We start with a nanobody resting against a mostly helical face of its target, a BFD-like [2Fe-2S] binding domain-containing protein from Gammaproteobacteria. All structures and binding outcomes here come from computation, not experiment.

The target sequence: MKPDCHTAMIQLIQQARDAFPFGVPEAELCGGKCIGCPKKLLELVDTELCDWETRLEHGEVPKLGDISRLGKLCRNVHRGLKRNGVV

The starting nanobody: EVQLVESGGGLVQAGGSLRLSCAASGFTVRNYIMGWYRQAPGKQRVVVASIDSNGRTDYSNSVKGRFTISRDNAKNTVYLQMNSLKPEDTAVYYCAKVDPPSKSEPFGLKFYWGQGTQVTVSS

The two are predicted to dock like this:
Amino acid sequence: MKPDCHTAMIQLIQQARDAFPFGVPEAELCGGKCIGCPKKLLELVDTELCDWETRLEHGEVPKLGDISRLGKLCRNVHRGLKRNGVV
Amino acid sequence: EVQLVESGGGLVQAGGSLRLSCAASGFTVRNYIMGWYRQAPGKQRVVVASIDSNGRTDYSNSVKGRFTISRDNAKNTVYLQMNSLKPEDTAVYYCAKVDPPSKSEPFGLKFYWGQGTQVTVSS
Repeated sequence: MKPDCHTAMIQLIQQARDAFPFGVPEAELCGGKCIGCPKKLLELVDTELCDWETRLEHGEVPKLGDISRLGKLCRNVHRGLKRNGVV
Repeated sequence: EVQLVESGGGLVQAGGSLRLSCAASGFTVRNYIMGWYRQAPGKQRVVVASIDSNGRTDYSNSVKGRFTISRDNAKNTVYLQMNSLKPEDTAVYYCAKVDPPSKSEPFGLKFYWGQGTQVTVSS
């Protein structure tokens, strides 16, 4: 499979959806004692993922910069979740 | 082993042209996302042009219409034709092989960089 920017963004989105516990109720995160508001971090990245999914559905092709920015957001959220043992 | 060697930089007057070359080894450029990035003194490295495996190109707004990325599969080389050069284009230009997210490199792109080639545009 040969990569392009559309495929790279899809792969990034899939990695984020596989890695982040979007379906877990807040009470189940960190046993109710979270550091740095992991629920808000999940909401932030979910918003960005949904935005890109919609833009891709409408035929937008992401630029390399768009992929890098979303990737940085995902890495930052992942770090915050890891501090709480969520991931 | 991935290697990228840029050449073709130099000093040129505003309004002039340069063609940068990026000779690649260790992989086939046609099969990957390739990009040209530039870094001006004191600034971050930013993308100026890209070409993907399907031949789709993209450009930053600051260079659109003036720069053209292309590739020569027989020479395994990527080019950046830079026309109508401006002093603002002065920077070190880097060729990049850009890998998509993977299990070993999650969340974002992985870059392999060349050494860079200096482009200086005088008024």

Numbering runs sequentially along each chain, not by an antibody scheme. In the binder's CDR3, Phe107 nestles among target residues Leu12, Gln15, Ala19, Phe20, Cys74, Arg75 and His78, and makes backbone hydrogen bonds to Gln15 and Arg75. The binder's Ile33, Ser50 and Val98 gather around target Leu64, while CDR1 and CDR2 meet the target's N-terminal loop at Lys2, Pro3 and Asp4. Each candidate is built on the best design so far, the baseline, and compared with it.

The first candidate, P101L with P106I, is predicted to be strongly deleterious. In the baseline, binder Pro101 lies against target Ala8 and Leu12, and binder Pro106 grazes target Gln15. With both replaced, the nanobody cannot be placed reliably, perhaps because CDR3 loses some of its shape.

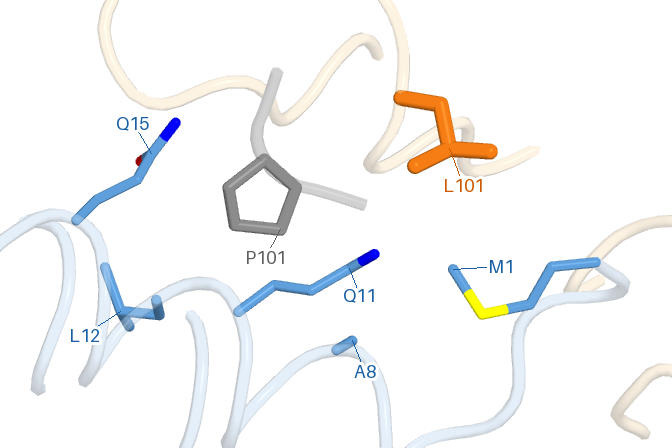
P101L laid onto the earlier design's pose, with the old side chain gray, the new one orange, and target residues including Ala8, Gln11 and Leu12 blue. These views use one predicted model apiece and draw its polar contacts as dashes; a bond that most other predictions lack is treated as absent in the text.

With V98F and P101L, the modelled interaction gets weaker. Binder Phe98 reaches target Ala8 and Ile67 as well as valine's partner Leu64, but Leu101 gives up proline's contacts and only brushes target Gln11. The nanobody shifts, and its Ser53 loses a hydrogen bond to the backbone of target Pro3. These losses may outweigh the ring's added reach.

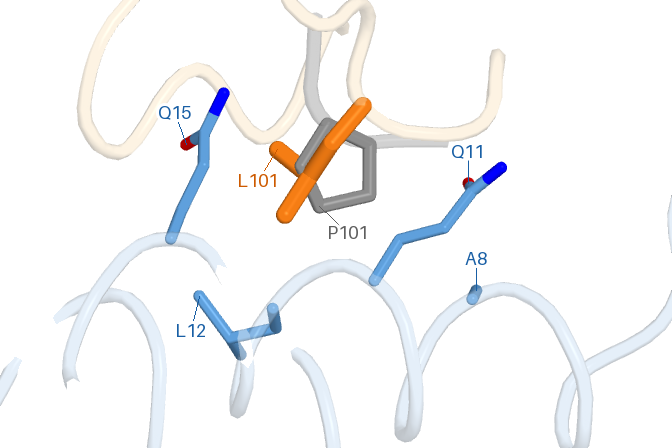
P101L beside target Ala8, Gln11, Leu12 and Gln15.

Pairing I33Y with F107L makes the modelled interaction much weaker. Binder Ile33 had touched target Pro3, Asp4 and Leu64, and Phe107 had filled its pocket between helices. No dependable pose emerges. Leucine may be too small for that pocket, though the tyrosine could also be responsible.

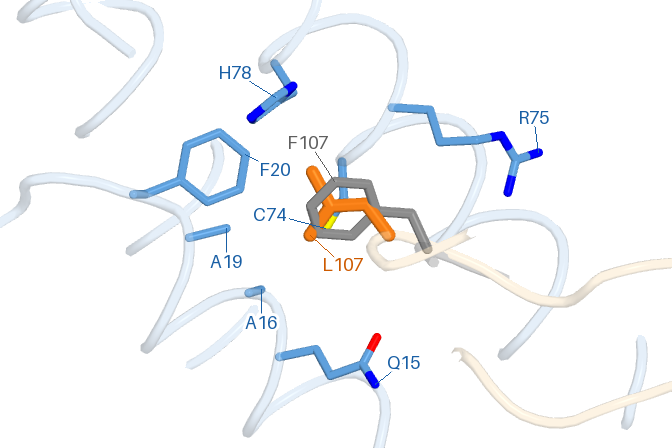
F107L among target Gln15, Ala19, Phe20, Cys74, Arg75 and His78.

Next, R56V with P106Y is predicted to be highly deleterious. The binder's Arg56 had leaned on target Val61, and its Pro106 had only skimmed the surface. The new placement is uncertain, and such modest contacts do not explain so large a loss.

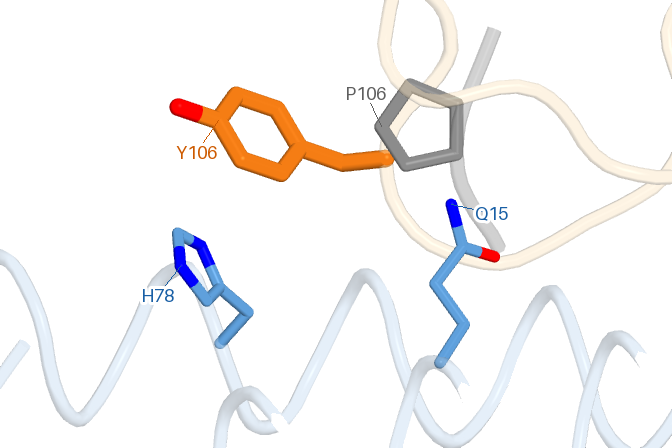
P106Y near target Gln15 and His78.

V98F with P100G is predicted to be beneficial. Where valine met only target Leu64, binder Phe98 also covers Pro3 and Ala8, the two target residues that Pro100 used to contact. Gly100 hardly reaches the target, so it plausibly makes room for the ring. As the nanobody resettles, its Tyr32 meets target Lys2 and Pro3, and its Tyr37 hydrogen-bonds to target Ser68. Two like-charge pairings also disappear: binder Arg30 with target Lys2, and binder Asp52 with target Asp4. Both substitutions enter the baseline.

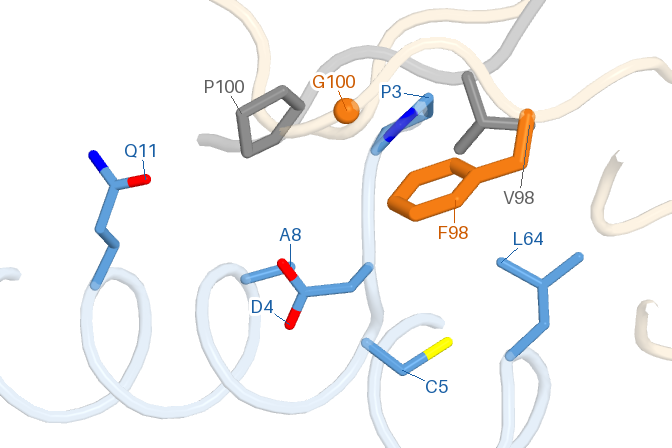
V98F and P100G with target Pro3, Asp4, Ala8 and Leu64.

F98I with D99L weakens the modelled interaction. Binder Ile98 keeps only target Leu64, and Leu99 loses aspartate's faint touch on target Pro3. The pose moves, breaking the links from binder Tyr32, Tyr37 and Val47 to target Lys2, Ser68 and Gly65, respectively.

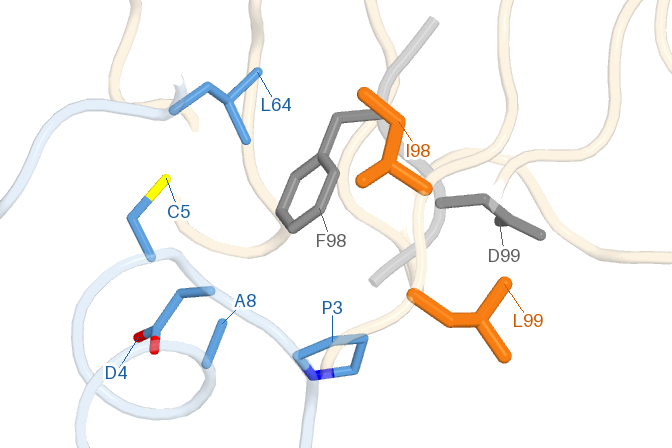
F98I and D99L with target Pro3, Asp4, Ala8 and Leu64.

For R56W with G100P, the prediction is strongly deleterious. Binder Trp56 finds no lasting partner in place of target Val61, and the restored Pro100 just grazes target Gln11. The nanobody shifts and its Phe98 leaves target Pro3, consistent with proline crowding the ring, although the tryptophan may contribute.

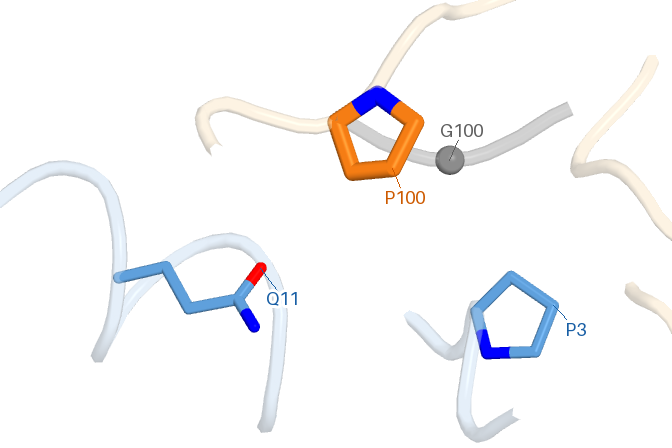
G100P near target Pro3 and Gln11.

Under F98V and F111I, the modelled interaction becomes far weaker. Both binder phenylalanines had contacted target Leu64. Val98 retains that contact alone, while Ile111 has no stable partner. The binder's Tyr32, Tyr37 and Val47 links break again as the pose changes.

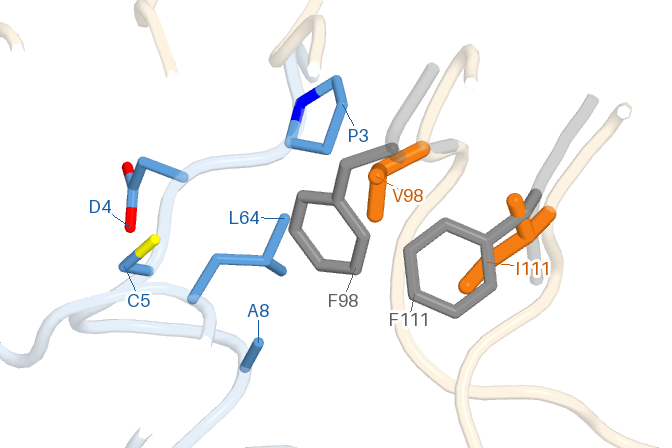
F98V and F111I with target Pro3, Ala8 and Leu64.

The candidate carrying F98L and L109Y is predicted to be severely deleterious. Binder Leu109 had rested on target Ile67 and Ser68, and now there is no trustworthy pose to inspect. Tyrosine may be too bulky there, leucine may not span Phe98's patch, or both.

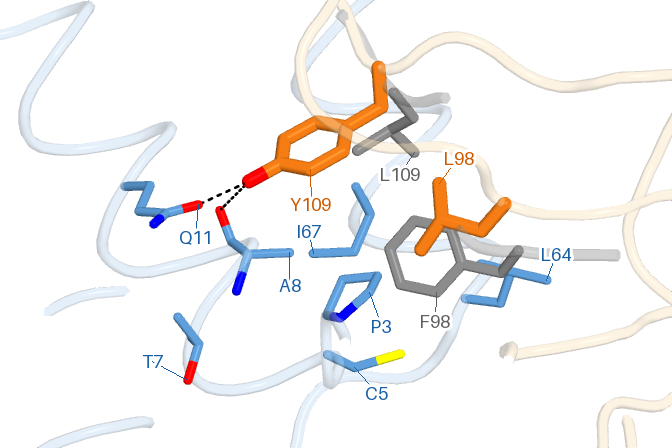
L109Y and F98L with target Pro3, Ala8, Gln11, Leu64 and Ile67.

N31D with F98V greatly weakens the modelled interaction. Binder Asp31 touches target Lys2 just as asparagine did, but Val98 lets go of target Pro3 and Ala8. The same three supporting links vanish, suggesting that the ring helps seat the wider binder surface.

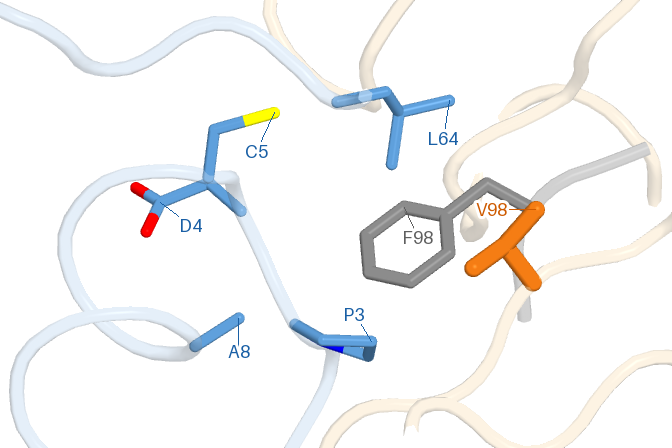
F98V beside target Pro3, Cys5, Ala8 and Leu64.

With R56L and P101L, the modelled interaction gets stronger. Binder position 56 trades target Val61 for Lys63, where leucine can lie along the lysine without bringing a positive charge. Binder position 101 moves from target Ala8 and Gln11 to Gln11 and Leu12. Since P101L also appeared in two losing candidates, its effect may depend on context, or the gain may come from Leu56. Both are carried forward.

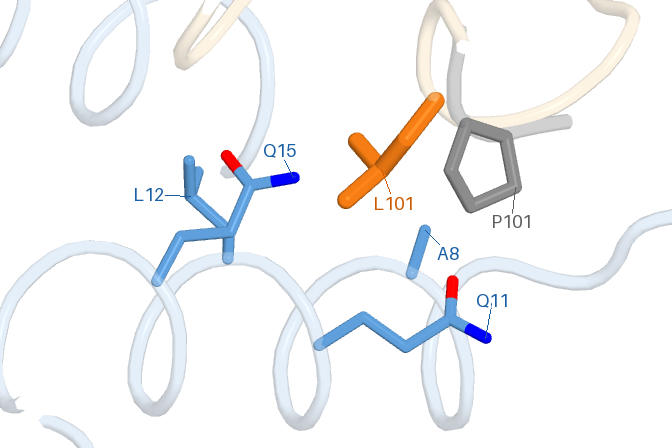
P101L with target Ala8, Gln11, Leu12 and Gln15.

N31D and F98V, applied to this new baseline, are again predicted to be strongly deleterious. Binder position 31 loosens to a glancing contact with target Lys2 and Pro3, and Val98 holds only target Leu64. Once more, the binder's Tyr32, Tyr37 and Val47 links are lost.

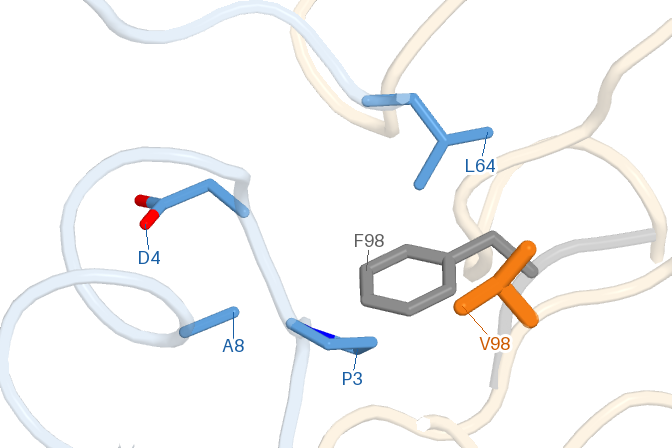
F98V near target Pro3, Asp4, Ala8 and Leu64.

Combining N31D with G100M leaves the modelled interaction much weaker. Binder Asp31 adds a salt bridge to its contact with target Lys2, yet Met100 loses glycine's light touch on target Pro3, and binder Phe107 slips off target Ala19. These changes do not readily explain the size of the drop, but they show that a new salt bridge guarantees no predicted gain.

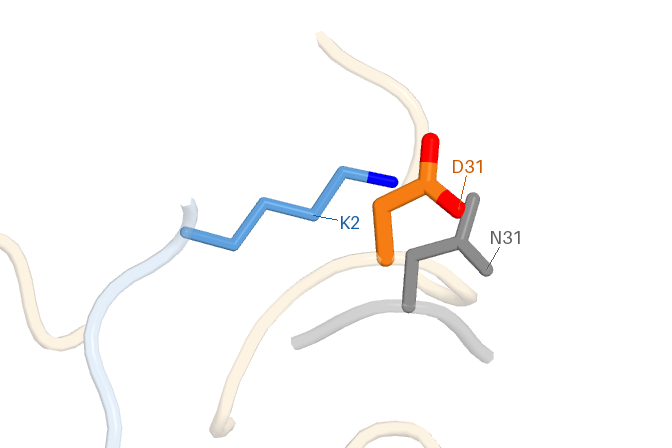
N31D beside target Lys2.

D99P with P106L is predicted to be very deleterious. Binder position 99 still only skims target Pro3, while Leu106 settles against target Gln15 and His78, more contact than proline made. Elsewhere, binder Tyr32 loses target Lys2 and binder Phe98 loses target Pro3. Adding one proline and removing another may distort CDR3.

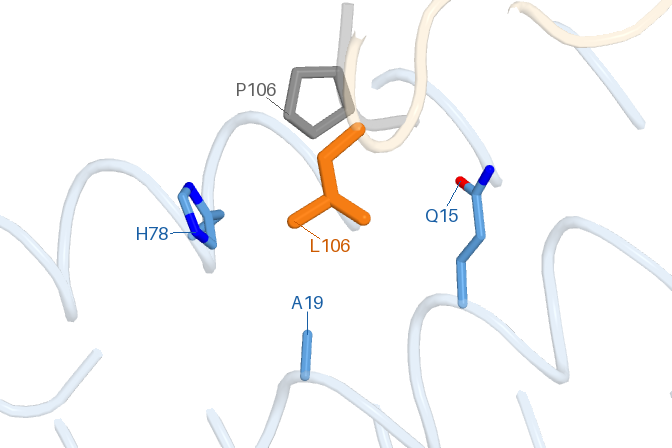
P106L near target Gln15, Ala19 and His78.

When F98I joins F107I, the modelled interaction weakens sharply. The binder loses both the ring at target Leu64 and the ring beside target Phe20, and no reliable placement remains. Smaller, branched isoleucines probably cannot cover the same surfaces.

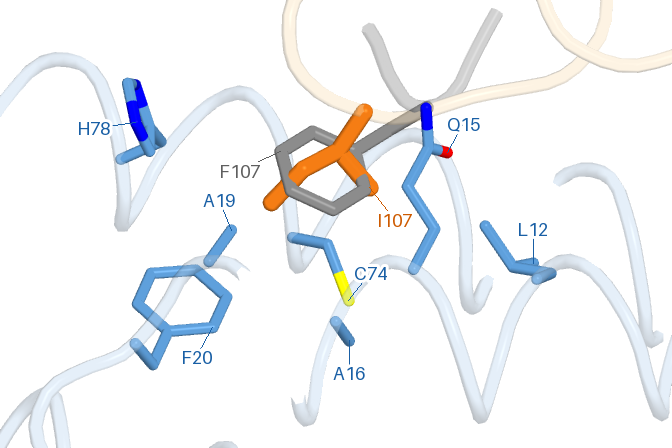
F107I among target Leu12, Gln15, Ala19, Phe20, Cys74 and His78.

L101A with G108N is predicted to be beneficial. Binder Ala101 keeps target Gln11 and exchanges Leu12 for Ala8. Binder Asn108 brushes target Arg75, as glycine did, and also Leu12. Although the binder's Phe107 loses target Leu12, its Phe98 gains target Asp4 and Ile67, and its Ser102 gains a backbone hydrogen bond to target Gln15. The smaller alanine may let the loop settle closer, though neither substitution is tested alone. Both are kept.

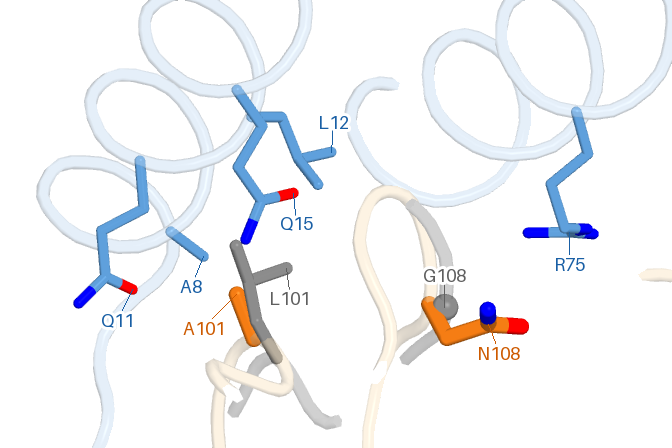
L101A and G108N with target Ala8, Gln11, Leu12, Gln15 and Arg75.

That candidate is the best overall. It carries R56L, V98F, P100G, P101A and G108N, and its interface is confidently predicted, with a modelled interaction far stronger than at the start.

Its sequence: EVQLVESGGGLVQAGGSLRLSCAASGFTVRNYIMGWYRQAPGKQRVVVASIDSNGLTDYSNSVKGRFTISRDNAKNTVYLQMNSLKPEDTAVYYCAKFDGASKSEPFNLKFYWGQGTQVTVSS

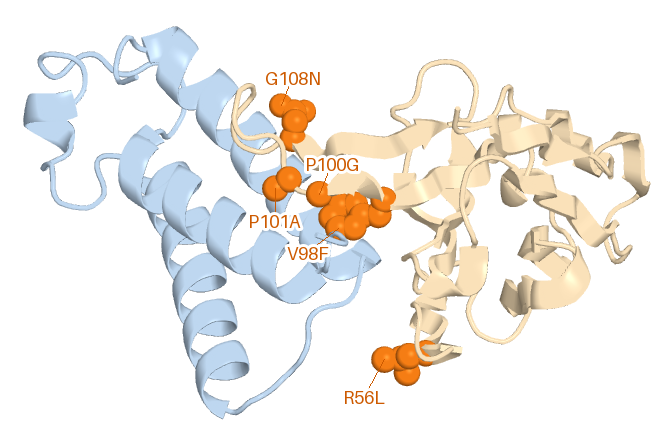
The whole final complex, with the target pale blue, the binder pale orange and side chains that differ from the start as orange spheres.

So what does this target want? Substitutions always came in pairs, so single positions are judged by inference. The predictions favor two aromatic anchors on the binder: Phe98, spanning target Pro3, Ala8, Leu64 and Ile67, and Phe107, in the pocket lined by target Gln15, Phe20, Cys74 and His78. Around them, they favor glycine at binder position 100, a small alanine at 101 alongside Asn108, proline at 106, and an uncharged leucine at 56 next to target Lys63. The binder's Ile33, Leu109 and Phe111 supply hydrophobic support, while its Tyr32, Tyr37 and Val47 widen the footprint. The predictions argue against aliphatic replacements for either anchor, larger residues at 100 or 106, and aspartate at 31, all of which appear only in candidates predicted to bind more weakly.